User: How can a binder grip a surface where exposed leucine and proline side chains lie among charged aspartates and arginine? That is the problem at this site on methylated-DNA--protein-cysteine methyltransferase from Corynebacterium.

The target sequence is: MLIDSPIGPLSLSASGTGLTGISFGGPDGPPTPLLLDAARQLADYFAGTRRLFDVPLDLPAAGFRAAAQARLAEIPYGRTVTYAELAAMSGNPRAVRAAGSACATNPLPIIRPCHRVLRSDGSLGGYRGGLDAKRWLLDHEKRMSGTGGAPAQSNRS

The starting 77-residue minibinder is: SLLDYMAYLQAKYKKQIISYYKKYGGKKPKKYKKKFKRIKRYIKGLIEILSESATTKKEKKLLKKFKKLLKLIEKLE

Modelled complex:
Amino acid sequence: MLIDSPIGPLSLSASGTGLTGISFGGPDGPPTPLLLDAARQLADYFAGTRRLFDVPLDLPAAGFRAAAQARLAEIPYGRTVTYAELAAMSGNPRAVRAAGSACATNPLPIIRPCHRVLRSDGSLGGYRGGLDAKRWLLDHEKRMSGTGGAPAQSNRS
Amino acid sequence: SLLDYMAYLQAKYKKQIISYYKKYGGKKPKKYKKKFKRIKRYIKGLIEILSESATTKKEKKLLKKFKKLLKLIEKLE
């Protein structure tokens, strides 16, 4: 199922039991009740009216990569962590490169918010959707959390 | 609600189809042909879902609106 978004088209995929993937672009397909609910929650997120997702997920659970990808959802809306902090949250503070790889292979960007993970110097690092999309998502969340919905606040330090 | 989201989608697709018709006078540029095929497939899927689950007057009315929209996009093909 392909939906439009402020960061370009998103392709949603699901199994019979849960959401399995979000791609930046990619294949289209018919809607299902589960995919429609995921699309609705993403539309609410982009509108600034949703911070948390409750769509059923059907994802691998074993290993450090799955653990790190699951921990992404614990990073608060409008907040960021470093790749080293994600590695520590995931049970191995020395596995910083593996935490980076977990972000790069994250099957559910936005819902599992790998855009909230930065390099230690505050630079963006990488993002599957491209750095313009990562910057857009970070700016969106900062605007919606810092202003209480006021669109004019952009210059606070 | 999911029903409100489906109503939003119906209005959105209707606006997109009418906007393209007004801009191009019924001639579709090659790049919009794929977009119209996608919208048509999406509308067919929404009709199928509502046909299986619609029980209220609101749901049946929305189903009618999607069916009219499908006929409109097929006429523009």

Model: It has to cover the nonpolar patches while leaving charged groups with partners or water. All structures and binding effects here are computed, not measured.

On the binder's first helix, Leu2 and Tyr5 meet target Leu36, and Lys12 pairs with target Asp4. On its second, Arg38 and Arg41 reach target Asp28, while Tyr42, Leu46 and Ile49 gather around target Pro31. Each design mutates the baseline, the best binder so far.

User: Assume Leu46→Phe is introduced. Is binding predicted to drop?

Model: Yes, it is predicted to drop. Binder Leu46 rests against target Pro31 and Leu36, and the variant cannot be placed reliably. The aromatic ring may be too bulky for that space.

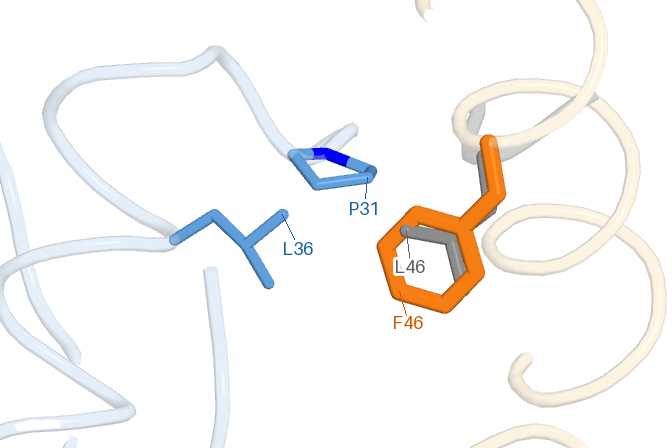
Leu46→Phe beside target Pro31 and Leu36, with the old side chain gray, the new one orange and target residues blue. Throughout, dashed lines are the polar contacts of just the one model drawn; the text goes by what most predictions agree on, which may be fewer bonds.

User: Does a design with Gln16→Tyr, Arg38→Glu and Ile49→Trp retain, exceed or fall short of the baseline's predicted binding?

Model: It falls short in the prediction. Gln16 has no stable partner, but Arg38 lies against target Leu2 and Asp28, and Ile49 covers target Pro31, Thr32 and Pro33. No dependable pose emerges. Glutamate might repel the aspartate, or tryptophan crowd the prolines.

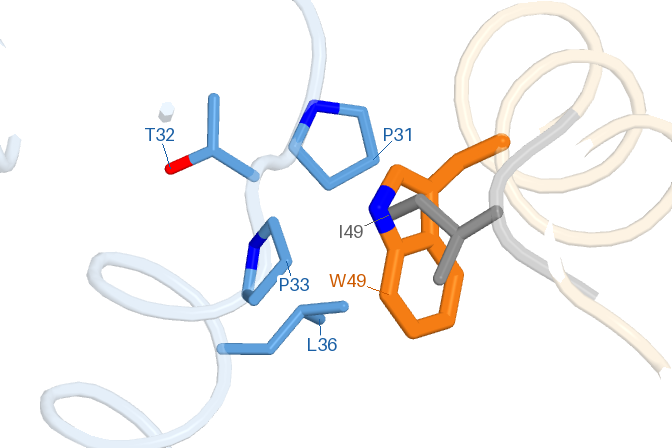
Ile49→Trp near target Pro31, Thr32 and Pro33.

User: Does Ser1→Tyr strengthen the binder's modelled hold?

Model: No, predicted binding weakens. Ser1, at the binder's tip, only grazes target Arg40, and with tyrosine the binder's placement becomes uncertain. So faint a contact does not explain the loss.

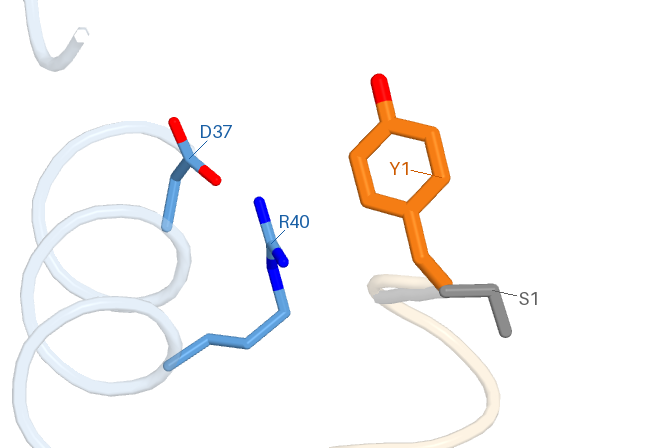
Ser1→Tyr near target Asp37 and Arg40.

User: Suppose Leu9→Ser, Arg38→Lys and Tyr42→Glu come together. Is binding expected to fall?

Model: Yes, a fall is expected. In the baseline, Tyr42 covers target Met1 and Pro31, Arg38 meets target Leu2 and Asp28, and Leu9 brushes target Leu36. The variant lacks a reliable pose. A carboxylate plausibly suits the nonpolar patch poorly, though any of these mutations could contribute.

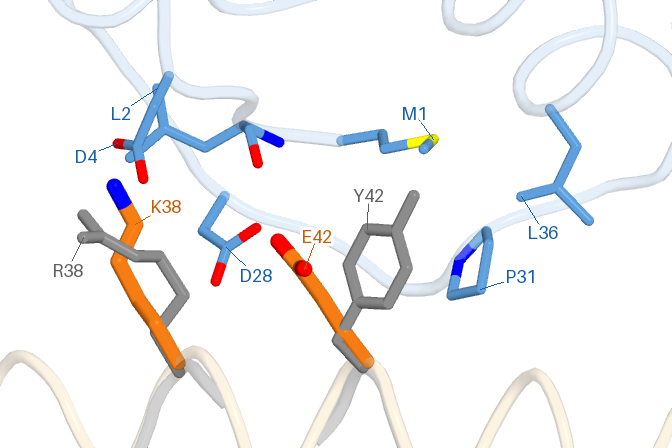
Tyr42→Glu and Arg38→Lys overlaid on the baseline pose, near target Met1, Leu2, Asp28 and Pro31.

User: Determine whether Lys12→Val with Arg38→Gln and Leu46→Lys matches, beats or trails the baseline.

Model: It trails in predicted binding. The mutations remove the charge that pairs Lys12 with target Asp4, neutralize position 38 beside target Asp28, and put a charge where Leu46 meets target Pro31 and Leu36. Each could hurt, but the new contacts are uncertain.

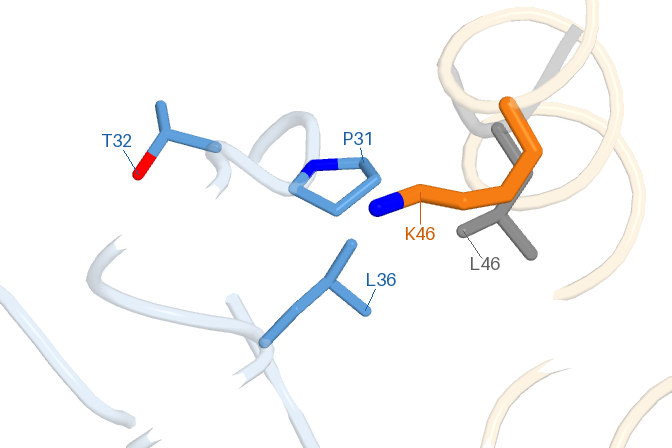
Leu46→Lys overlaid on the baseline pose, near target Pro31, Thr32 and Leu36.

User: Is Tyr5→Val predicted to tighten the grip?

Model: No, the computed grip loosens. Binder Tyr5 lies across Leu36, Ala39 and Arg40 on the target's helix. Valine yields no trustworthy pose, probably because it is too short to span that surface.

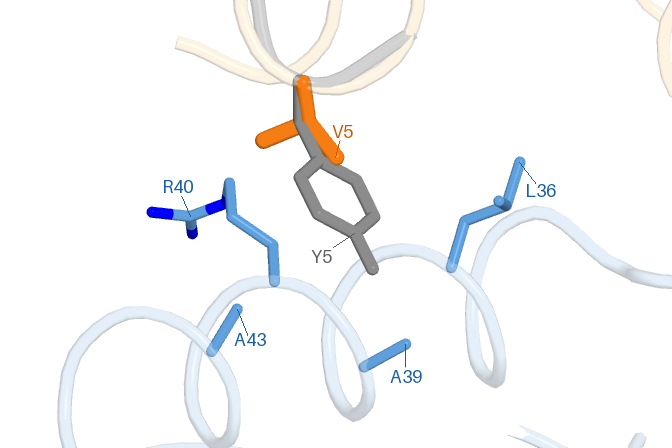
Tyr5→Val overlaid on the baseline pose, near target Leu36, Ala39 and Arg40.

User: With Leu2→Ile, Arg38→Gln and Leu46→Lys, is binding predicted to decline?

Model: Yes, a decline is predicted. Binder Leu2 and Leu46 both touch target Leu36, and Arg38 sits by target Asp28. The variant has no well-defined placement. Gln38 and Lys46 also appear together in an earlier losing design, which casts suspicion on them without separating their effects.

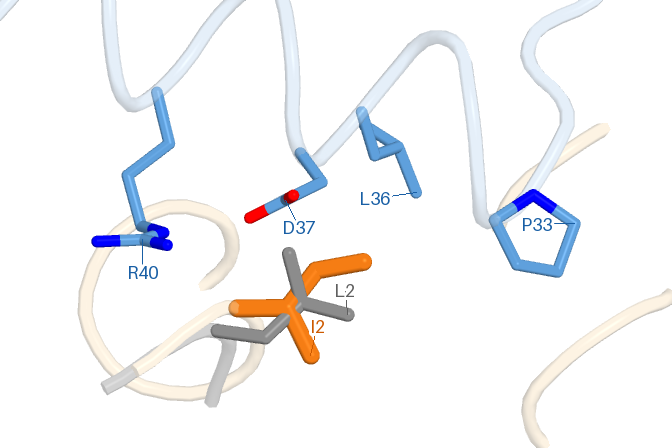
Leu2→Ile overlaid on the baseline pose, near target Leu36, Asp37 and Arg40.

User: Does Leu9→Arg keep, surpass or fall below the baseline's computed binding?

Model: Its computed binding falls below. Leu9, on the first helix, only skims target Leu36, and the arginine variant cannot be positioned with confidence. A charge may be unwelcome at this nonpolar edge.

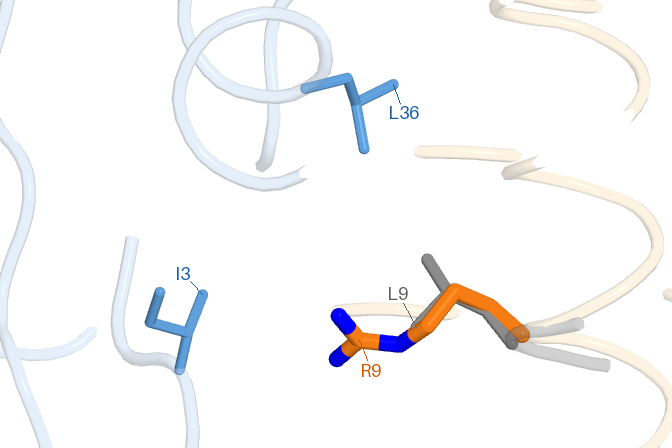
Leu9→Arg near target Ile3 and Leu36.

User: Do Ser1→Val, Tyr5→Ala and Arg38→Lys strengthen predicted binding?

Model: No, it is predicted to weaken, so the starting design remains the baseline. Ser1 hardly reaches the target, but alanine strips away the ring over target Leu36, Ala39 and Arg40, and lysine alters the group beside target Asp28. No reliable pose results. Ring loss is a likely contributor, given Tyr5→Val.

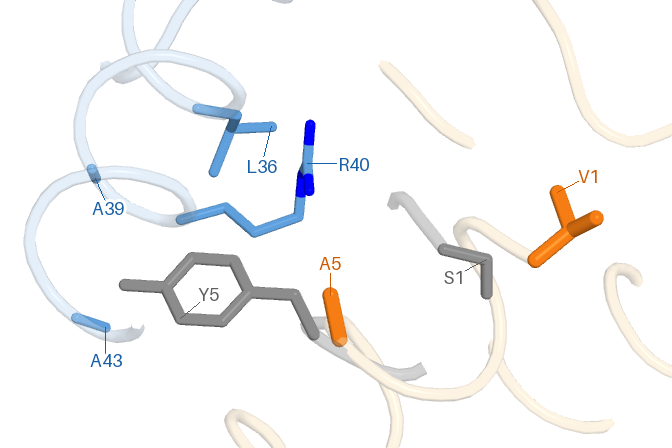
Tyr5→Ala and Ser1→Val overlaid on the baseline pose, near target Leu36, Ala39 and Arg40.

User: Assume Tyr42→His is introduced. Is binding predicted to drop?

Model: No, it is predicted to rise greatly, and this becomes the baseline. On the second helix, His42 keeps tyrosine's contacts with target Met1 and Pro31 and adds a hydrogen bond to target Asp28. Binder Arg41 also settles against that aspartate. The smaller polar ring seems to fit this boundary between nonpolar and acidic surface.

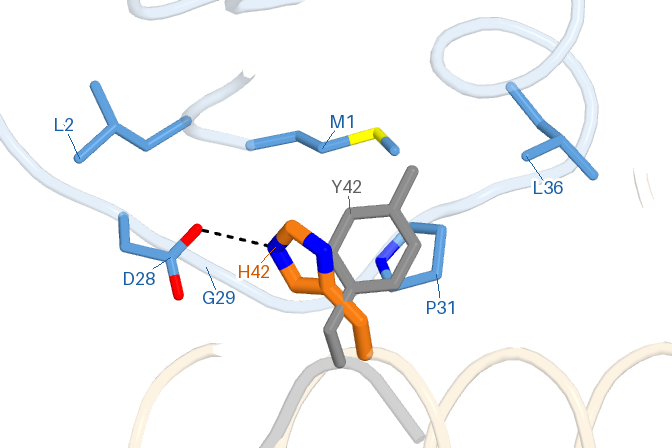
Tyr42→His among target Met1, Asp28 and Pro31.

User: Determine whether Leu2→Thr, Arg38→Phe and Arg41→Gln together equal, exceed or fall short of this baseline.

Model: Predicted binding falls far short. Binder Thr2 keeps target Leu36 and hydrogen-bonds to target Arg40, but loses target Asp37. Phe38 and Gln41 still touch the target's loop, yet the arginines' salt bridges to target Asp4 and Asp28 vanish. Losing those charge pairs may outweigh the gains, which include a hydrogen bond from His42 to the backbone of target Gly29.

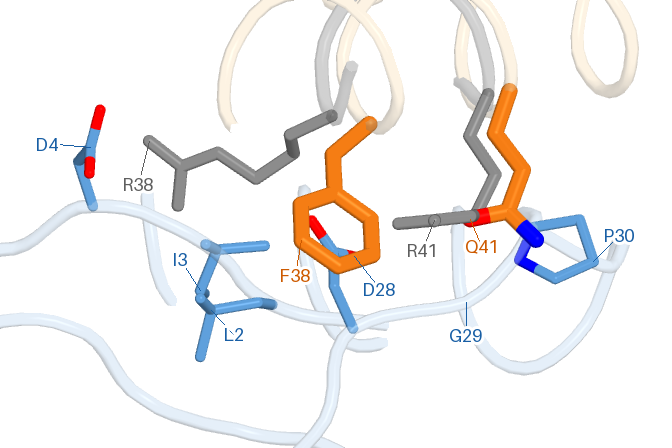
Arg41→Gln and Arg38→Phe near target Asp4, Asp28, Gly29 and Pro30.

User: Does Leu9→Met improve the modelled hold?

Model: No, the modelled hold is much weaker. Binder Leu9 makes only glancing contact with target Leu36, yet methionine leaves no dependable pose. Both side chains are nonpolar, and the contacts do not explain so large an effect.

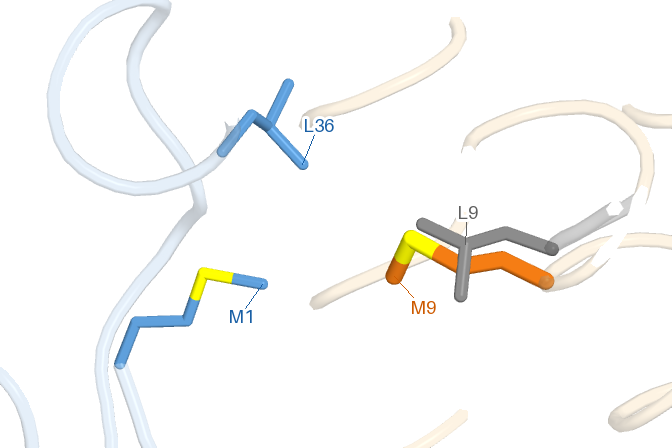
Leu9→Met near target Met1 and Leu36.

User: Suppose the mutation is Tyr5→Phe. Is binding expected to fall?

Model: No, it is expected to rise, and Phe5 joins His42 in the baseline. Either ring covers target Leu36, Ala39, Arg40 and Ala43, so the contacts reveal no cause. Shedding the hydroxyl may make the ring easier to bury.

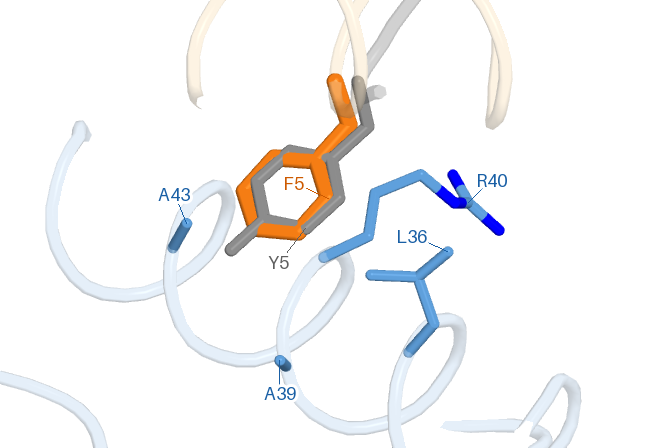
Tyr5→Phe against target Leu36, Ala39, Arg40 and Ala43.

User: Does Ser1→Gln retain, exceed or fall short of the baseline's predicted binding?

Model: It retains about the same predicted binding and is not carried forward. Glutamine, like serine, scarcely reaches target Arg40. The salt bridge from binder Lys12 to target Asp4 disappears, suggesting that this pair matters little.

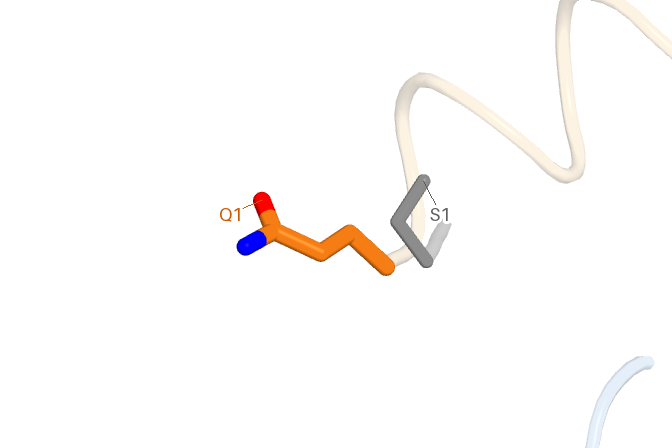
Ser1→Gln, with no target residue close enough to be drawn.

User: Do Ala11→Val, Ile43→Thr and Leu46→Ile strengthen the computed grip?

Model: Yes, computed binding strengthens, and all three enter the baseline. Positions 11 and 43 have no lasting target contact before or after. Ile46 keeps target Leu36 but leaves target Pro31, as do binder His42 and Ile49. Binder Lys35 replaces Lys12 in pairing with target Asp4. This suggests a small shift in how the helices sit, which cannot be credited to any one mutation.

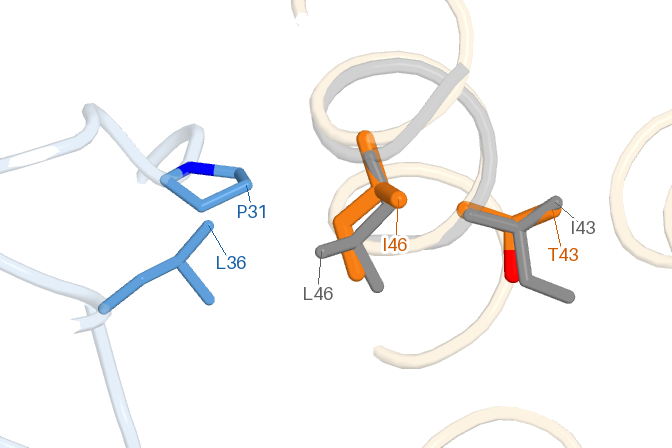
Leu46→Ile and Ile43→Thr, with target Pro31 and Leu36.

User: Assume His42→Tyr now restores the original residue. Is binding predicted to drop?

Model: Yes, it is predicted to drop sharply, so His42 stays. Like histidine, tyrosine touches target Met1 and hydrogen-bonds to target Asp28. It even adds a hydrogen bond to the backbone of target Leu2, while binder Arg38 trades packing against Asp28 for a salt bridge. These contacts do not account for the loss, but they suggest that histidine's advantage goes beyond its hydrogen bond.

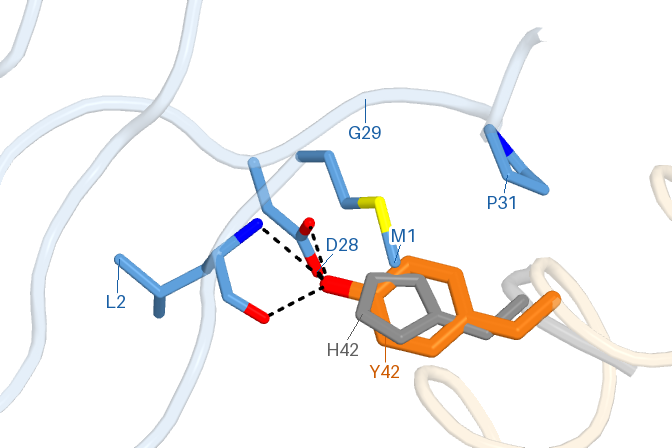
His42→Tyr near target Met1, Leu2 and Asp28.

User: Determine whether Met6→Tyr, Tyr13→Trp and His42→Ile together match, beat or trail the baseline.

Model: They trail far behind in predicted binding. Tyr6 keeps methionine's contact with target Leu36, while Trp13 loses a faint touch on target Met1. Ile42 gives up target Met1 and the hydrogen bond to target Asp28, merely brushing the surface. Binder Lys35 also loses target Asp4, and Arg38 no longer rests on Asp28. Replacing histidine is a plausible cause, though it is not isolated here.

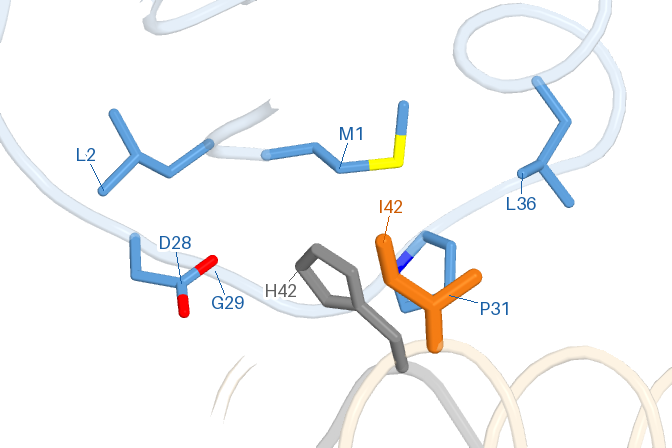
His42→Ile near target Met1, Leu2, Asp28, Pro31 and Leu36.

User: Which design is best overall?

Model: The one carrying Tyr5→Phe, Ala11→Val, Tyr42→His, Ile43→Thr and Leu46→Ile. It is predicted to bind far better than the start, with a confidently modelled interface.

Its sequence is: SLLDFMAYLQVKYKKQIISYYKKYGGKKPKKYKKKFKRIKRHTKGIIEILSESATTKKEKKLLKKFKKLLKLIEKLE

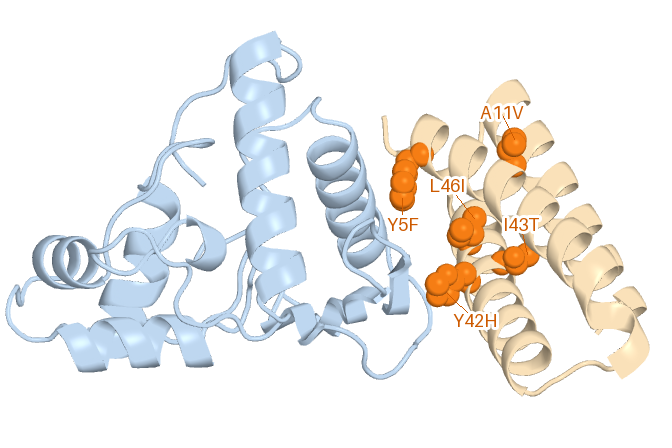
The final complex, with the target pale blue, the binder pale orange and side chains that differ from the start as orange spheres.

User: What does this target want from a binder?

Model: The predictions favor nonpolar cover for the target's helix, with phenylalanine at binder position 5 over target Ala39 and Arg40, and binder Leu2, Met6 and Ile46 around target Leu36. Binder Ile49 extends that cover to target Thr32 and Pro33. At position 42, between target Met1 and Asp28, they strongly favor histidine over tyrosine, in both directions of the swap. They also appear to favor positive partners for the aspartates, with Lys35 and Arg38 at target Asp4 and Arg41 at target Asp28, although that evidence comes from combined mutations.

The predictions disfavor a small side chain at binder position 5, phenylalanine at 46, tyrosine at 1 and replacing Leu9, despite its light contact. Less certainly, they argue against lysine at 46, glutamate or isoleucine at 42, and giving up the arginines at 38 and 41.